Q: The target is a DUF2750 domain-containing protein from the Rhizobium/Agrobacterium group.

Its sequence is: MKEESVSKIKQILPATENWYRVLGSKDAPQFERVIFWAIVNDGEGDVVVGVPRENIGVIGAVSEWLSDVAGYIEIEPSQVSWLAEHPEELEQYNLVWGEG

The starting minibinder is: SREHEALLRELLEQAAETVRQVVRENGLLSENLSEEEFEEIVERLRSSIPEPPMDEPLRMLEEGFGAGDVIFMAALIIYELVVEAVEAKQ

This is the structural model for those sequences.
Amino acid sequence: MKEESVSKIKQILPATENWYRVLGSKDAPQFERVIFWAIVNDGEGDVVVGVPRENIGVIGAVSEWLSDVAGYIEIEPSQVSWLAEHPEELEQYNLVWGEG
Amino acid sequence: SREHEALLRELLEQAAETVRQVVRENGLLSENLSEEEFEEIVERLRSSIPEPPMDEPLRMLEEGFGAGDVIFMAALIIYELVVEAVEAKQ
Repeated sequence: MKEESVSKIKQILPATENWYRVLGSKDAPQFERVIFWAIVNDGEGDVVVGVPRENIGVIGAVSEWLSDVAGYIEIEPSQVSWLAEHPEELEQYNLVWGEG
Repeated sequence: SREHEALLRELLEQAAETVRQVVRENGLLSENLSEEEFEEIVERLRSSIPEPPMDEPLRMLEEGFGAGDVIFMAALIIYELVVEAVEAKQ
């Protein structure tokens, strides 16, 4: 039997700067602007996740919110296209690519 | 129920405060949506309870979801309306 898939969100906070959730792969990164930070209890403890606009209508398992996320970076919106075209420049950030 | 609706009104105000801060700190949003326009969006939602789109967070309360989950859903609803209002001006 699997644990309940409904997330336990304890708190939300505004994302007050240009934070982006980085997804995809090392060679083809995707960037999603974070609009809220959520403090979520996943049954083991509290984790902080960034919530992008693209997360519409998804109050699901925390694992789906964390799956395939390489990390969060603070960049200017104007840099997004450049970094997408020059993914090697992401090496300067502390990202962890989950390619298994 | 009337009790769940009253609680939802309180949670909506908390969600609105979070989104208000997001709007204030996002120049594209704040330059294209006045504080008055933002408050009109919130009032429209408040007046809509228990009807769509507030029927979803109300249902969540009635099903026993926690306050944080309901605040989160309400905040997403407000945020989408804010974006729609800003985009309508462009």

A: All structures and binding effects here are model predictions, so experiments might show something different.

Q: What happens with alanine in place of the binder's Thr18 and isoleucine in place of its Leu76?

A: The design scores far below the start. Originally, Thr18 rests against target Ile12, Leu13, Pro14 and Phe36, and Leu76 also meets Phe36. The variant has no reliable predicted placement, so its contacts are unknown and neither substitution can be singled out.

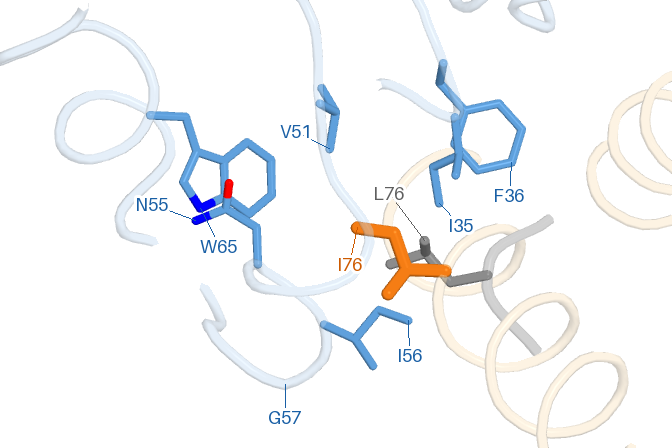
Isoleucine in place of Leu76, with the old side chain gray, the new one orange, and target residues including Phe36, Ile56 and Gly57 blue. Dashes in these pictures mark polar contacts in a single prediction; the text counts only contacts that most of the models share.

Q: What about phenylalanine in place of both Gln21 and Ala75?

A: This pair is predicted to impair binding severely. In the start, Gln21 touches target Pro14 and Ala75 lies against target Phe36. A ring replacing that small methyl group could crowd the interface, though the variant gives no dependable structure to check.

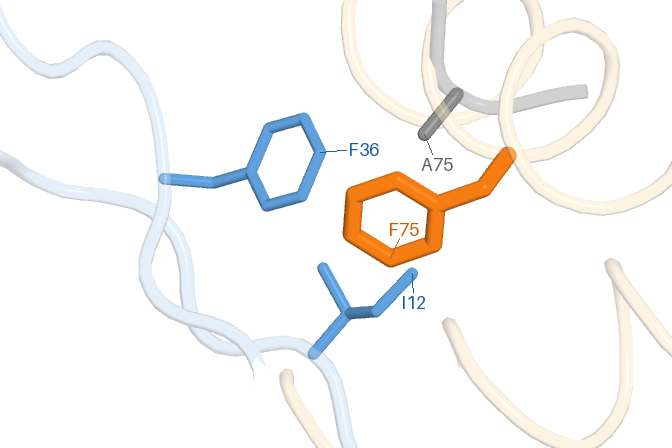
Phenylalanine in place of Ala75, with target Ile12 and Phe36.

Q: And isoleucine in place of Val22, alone?

A: It is computed to be highly unfavorable. Val22, on the binder's first helix, fits against target Pro14 and Phe36. One added carbon leaves the binding arrangement unresolved, suggesting little spare room there.

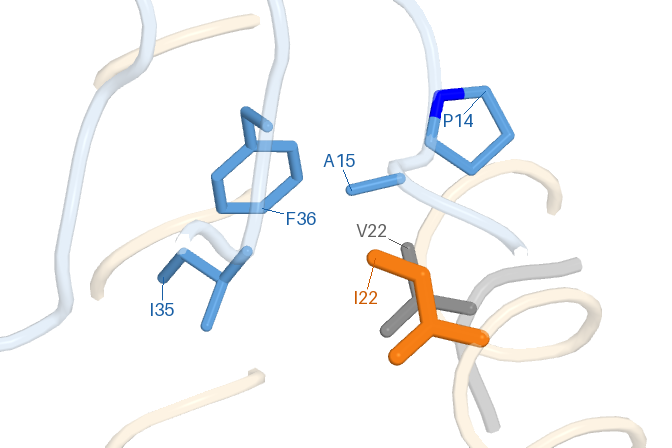
Isoleucine in place of Val22, with target Pro14, Ala15, Ile35 and Phe36.

Q: How does tryptophan in place of Gly68 fare, with isoleucine in place of Tyr79?

A: The design scores far below the start. Gly68 only grazes target Ile9 and Lys10, while Tyr79 leans on target Ile35 and Arg53. The new contacts cannot be established, and either added bulk at 68 or the missing ring at 79 could be responsible.

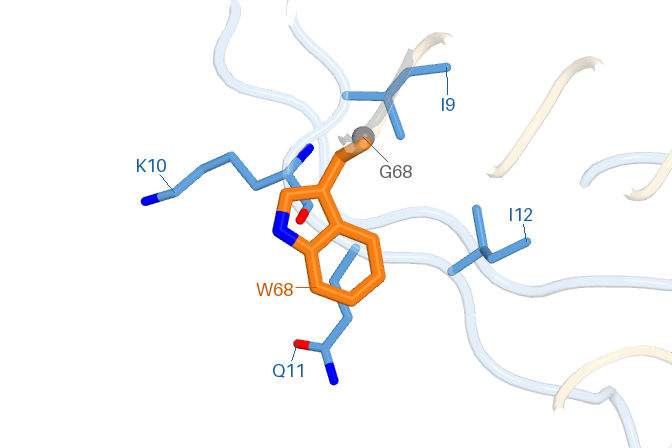
Tryptophan in place of Gly68, overlaid on the earlier design's pose, with target Ile9, Lys10, Gln11 and Ile12.

Q: What of glutamate in place of Gln21 and methionine in place of Ile71?

A: They are predicted to destabilize the complex greatly. Gln21 and Ile71 contact target Pro14 and Ile12 respectively, and the variant finds no convincing fit. A charge and a more flexible chain may suit these nonpolar partners poorly.

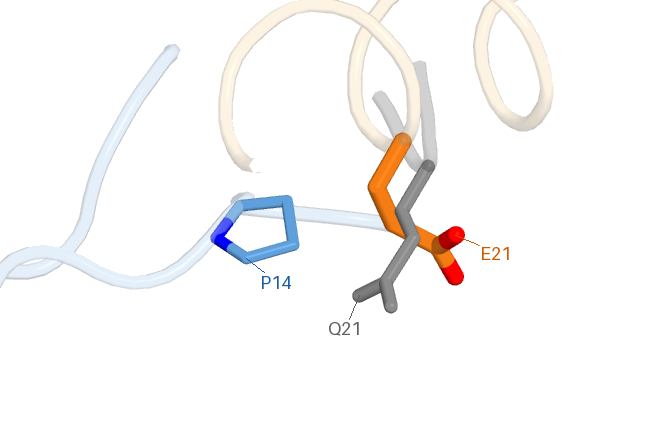
Glutamate in place of Gln21, with target Pro14.

Q: What comes of aspartate in place of Asn26 and tryptophan in place of Phe65?

A: This design scores above the start and becomes the current lead. Both positions lie in binder loops. Asn26 hardly reaches target Arg33, whereas the negatively charged Asp26 forms a salt bridge with it. Phe65 has no consistent partner, but the binder's larger Trp65 reaches target Val6 and Ile59. Binder Asp69 also gains packing against target Ile9. Charge pairing, added hydrophobic contact or both could explain the gain.

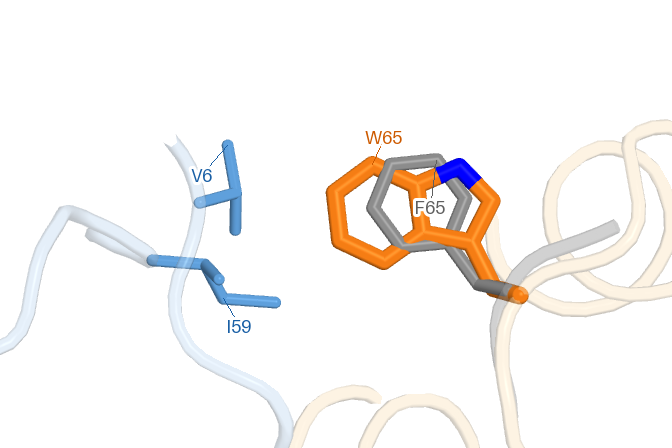
Tryptophan in place of Phe65, with target Val6 and Ile59.

Q: Building on that, what about phenylalanine in place of Leu76 and aspartate in place of Glu87?

A: The design scores about level with the current lead, and neither substitution is kept. Position 76 trades target Phe36 for Gly57 while retaining Ile56, and the shorter Asp87 loses the salt bridge to target Arg53. Elsewhere, binder Val22 gains target Ile35 and binder Glu80 loses target Ile56. These shifts may offset each other.

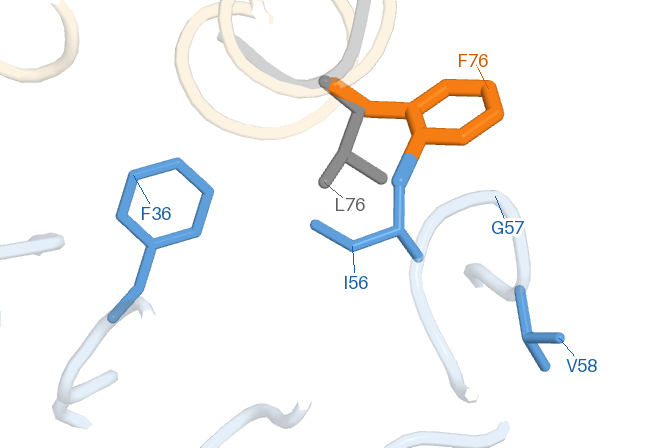
Phenylalanine in place of Leu76, with target Phe36, Ile56, Gly57 and Val58.

Q: And leucine in place of Gly68, with valine in place of Tyr79?

A: That combination is computed to be very unfavorable. In the current lead, Gly68 skims target Ile9 and Lys10, and Tyr79 spans target Ile35, Arg53 and Ile56. Leucine may crowd the first site, or valine may fall short at the second, but the variant's placement is too uncertain to tell.

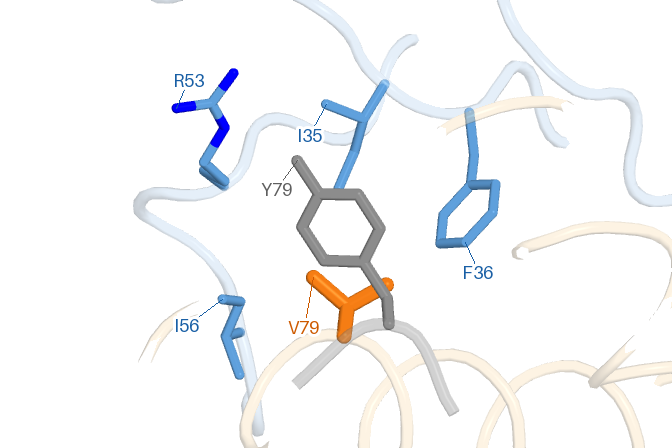
Valine in place of Tyr79, with target Ile35, Phe36, Arg53 and Ile56.

Q: What does leucine in place of Val22 do?

A: It is predicted to impair binding. Leucine still meets target Pro14 and Phe36, but binder Gln21 loses Pro14, and binder Trp65 loses target Val6 and Ile59. As with isoleucine, the side chain may be too large, here apparently shifting the binder enough to disturb distant contacts.

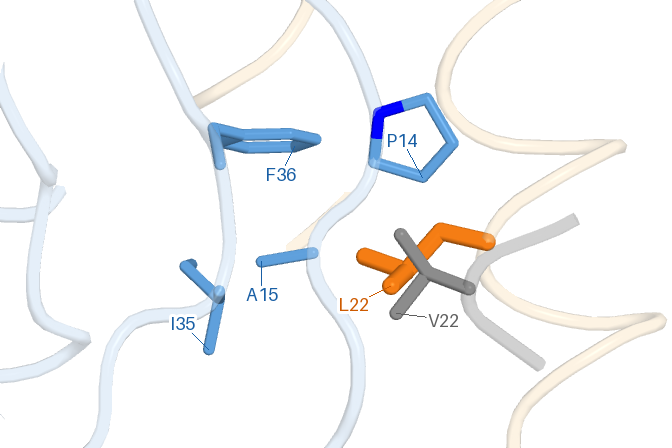
Leucine in place of Val22, with target Pro14, Ala15, Ile35 and Phe36.

Q: How about leucine in place of Thr18 and tyrosine in place of Val83?

A: The result scores far below the current lead. Thr18 sits against the target patch around Pro14 and Phe36, and Val83 touches target Arg53. Both replacements are larger and might fit poorly, but no trustworthy arrangement emerges to show how.

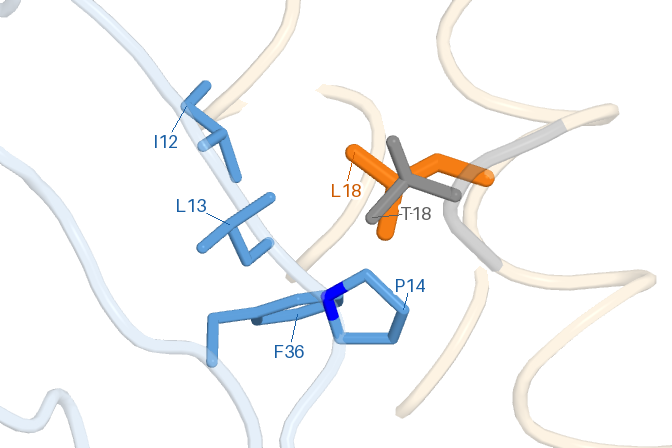
Leucine in place of Thr18, with target Ile12, Leu13, Pro14 and Phe36.

Q: And valine in place of Met54, with threonine in place of Gly68?

A: These are predicted to destabilize the complex sharply, leaving its geometry undefined. Met54 has no lasting target contact, while Gly68 lies close to target Ile9 and Lys10. Crowding at 68 is plausible, although both substitutions also put beta-branched residues into helices, which could strain the binder itself.

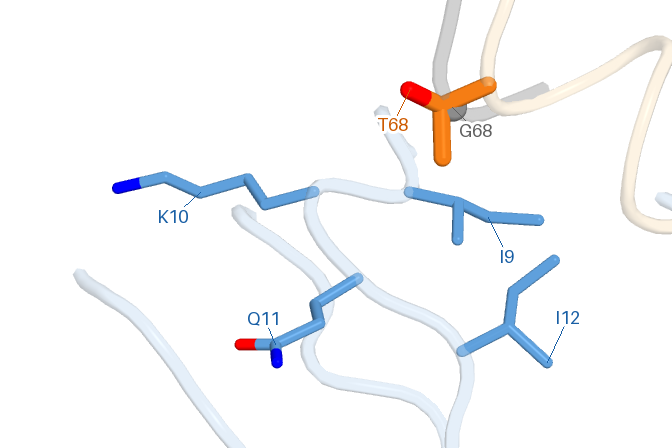
Threonine in place of Gly68, with target Ile9, Lys10, Gln11 and Ile12.

Q: What happens with tryptophan in place of Thr18 and leucine in place of Gly68?

A: The pair is computed to be strongly unfavorable. Both original residues are small and face the target stretch from Ile9 to Pro14. Added bulk may hold the binder away from it, though the new contacts cannot be assigned.

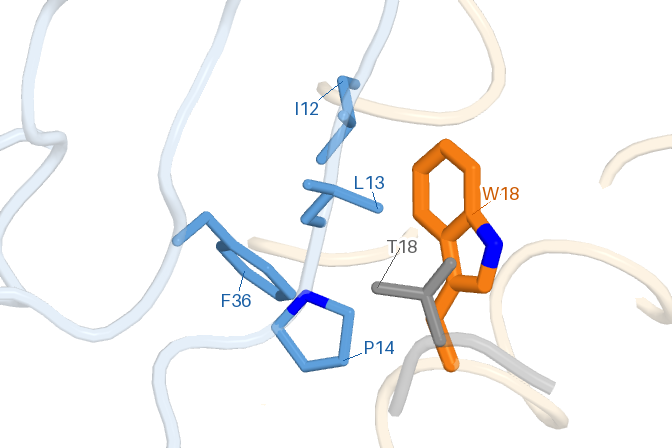
Tryptophan in place of Thr18, with target Ile12, Leu13, Pro14 and Phe36.

Q: What about isoleucine in place of Thr18 and serine in place of Glu25?

A: Together they are predicted to improve binding, and both join the current lead. Ile18 keeps target Ile12, Pro14 and Phe36 but drops Leu13, while Ser25 touches target Thr16 as glutamate does. Binder Phe72 gains target Phe36, whereas binder Ile71, Leu76 and Val83 lose target Ile12, Phe36 and Arg53 respectively. Isoleucine preserves threonine's beta branch, unlike alanine, leucine or tryptophan, and is more hydrophobic than threonine. That may suit this nonpolar patch, but serine's share cannot be separated.

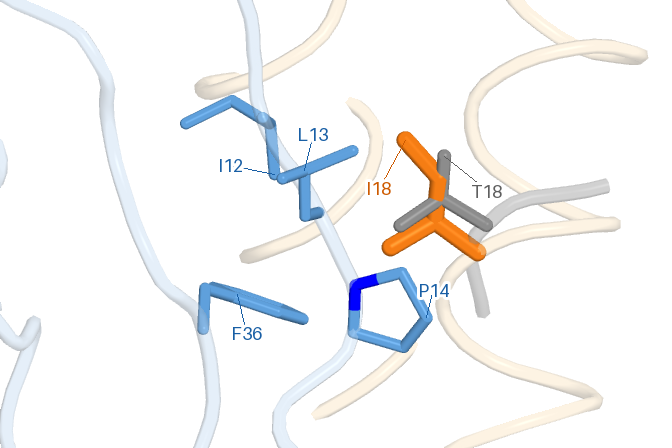
Isoleucine in place of Thr18, with target Ile12, Leu13, Pro14 and Phe36.

Q: How do tryptophan in place of Gln21 and aspartate in place of Gly68 fare?

A: This design scores far below the current lead, where Gln21 meets target Pro14 and Gly68 brushes target Ile9, Lys10 and Ile12. The variant cannot be placed with confidence. Aspartate might seem a partner for Lys10, but lack of room could outweigh that, and tryptophan may also interfere.

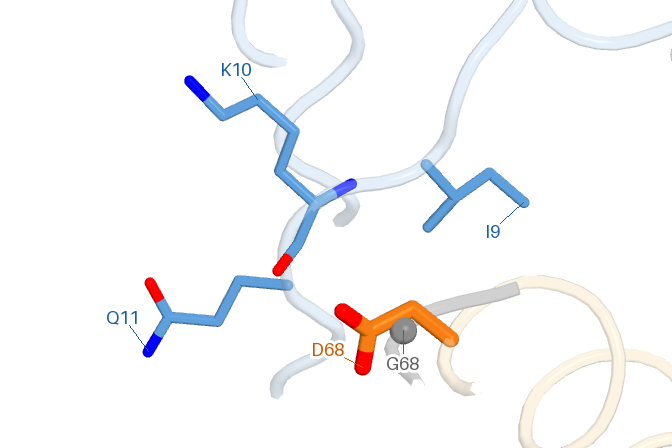
Aspartate in place of Gly68, with target Ile9, Lys10 and Gln11.

Q: And serine in place of Leu76?

A: It is predicted to stabilize the complex and is carried forward. Serine retains leucine's contact with target Ile56 and adds a hydrogen bond to the backbone of target Gly57. Binder Phe72 and Met73 now also reach Gly57, and binder Val83 regains target Arg53, although binder Trp65 loses target Val6. A small polar residue seems to let this target loop nestle closer while satisfying a backbone group, which the side chains of leucine, isoleucine and phenylalanine cannot do.

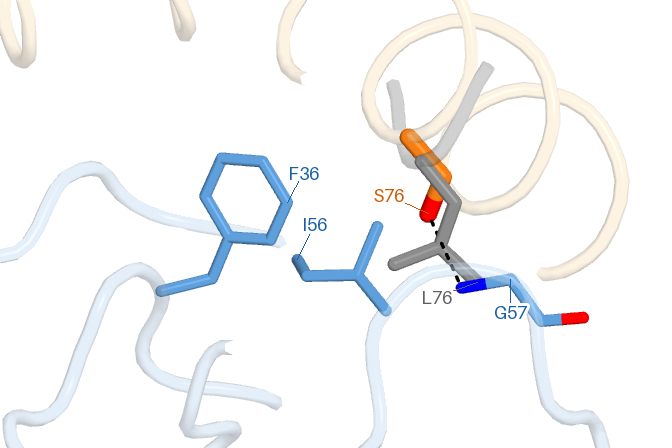
Serine in place of Leu76, with target Phe36, Ile56 and Gly57.

Q: What does leucine in place of Met60 do?

A: Predicted binding is essentially unchanged, so the current lead keeps methionine. Either residue rests on target Ile59, suggesting that both supply enough hydrophobic surface.

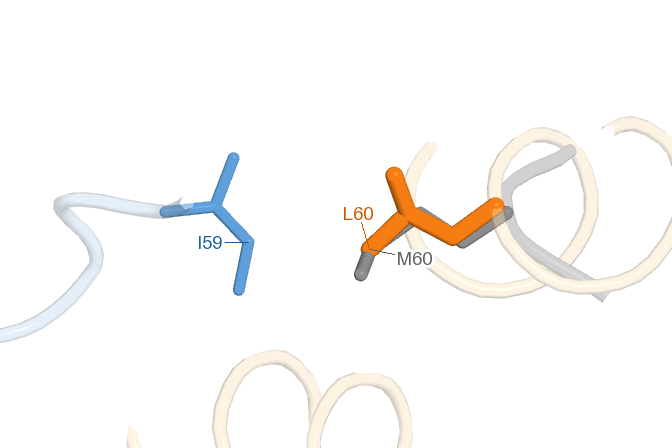
Leucine in place of Met60, with target Ile59.

Q: And glycine in place of Phe72?

A: That is computed to be unfavorable. From the binder's fifth helix, Phe72 contacts the target's Ile9, Ile12, Phe36, Val51, Gly57, Val58, Ile59 and Trp65. Glycine makes only glancing contact with Ile12 and Ile59. Binder Met60 and Trp65 also lose target Ile59, and binder Met73 loses target Gly57. Removing the ring probably empties a hydrophobic pocket and loosens the surrounding fit.

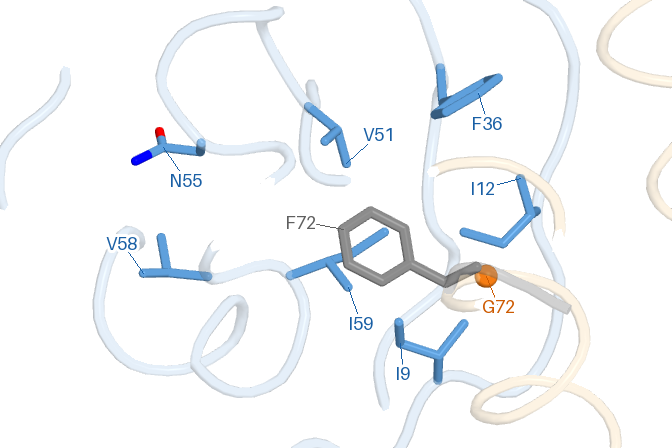
Glycine in place of Phe72, with target residues including Ile9, Ile12, Phe36, Val51 and Ile59.

Q: Which design ranks highest overall?

A: The one combining Ile18, Ser25, Asp26, Trp65 and Ser76. It scores far above the start and has a confidently predicted interface.

Its sequence is: SREHEALLRELLEQAAEIVRQVVRSDGLLSENLSEEEFEEIVERLRSSIPEPPMDEPLRMLEEGWGAGDVIFMAASIIYELVVEAVEAKQ

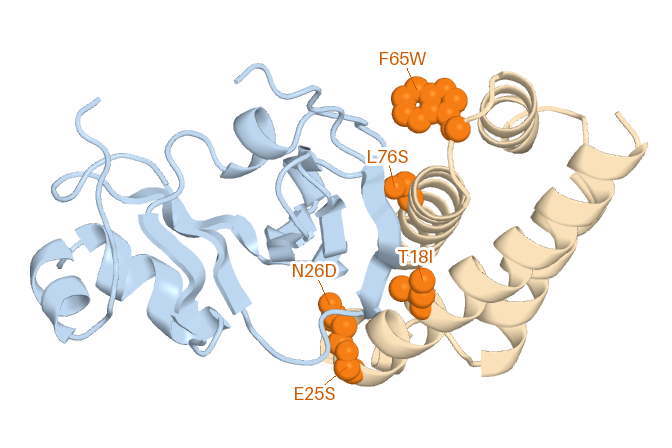
The whole final complex, with the target pale blue, the binder pale orange and side chains that differ from the start as orange spheres.

Q: What does this target want from a binder?

A: The predictions favor a closely fitted hydrophobic center. Binder Phe72 supplies a large ring among the target's nonpolar residues, while beta-branched Ile18 and Val22 cover target Pro14 and Phe36. Target Ile59 is met by binder Trp65 and by either methionine or leucine at 60.

Around that center, they favor well-placed polar groups, most clearly serine at 76 bonding to the backbone of target Gly57. Binder Asp26 and Glu87 pair with target Arg33 and Arg53, although a design lacking the latter bridge holds its rank. The support for Asp26 with Trp65, and for Ile18 with Ser25, applies to each pair jointly.

The predictions argue against enlarging Val22 or stripping the ring from Phe72. They also lean toward keeping Gly68 and Ala75 small, retaining Gln21 and aromatic Tyr79, and avoiding alanine, leucine or tryptophan at 18, though these cautions rest entirely on paired substitutions.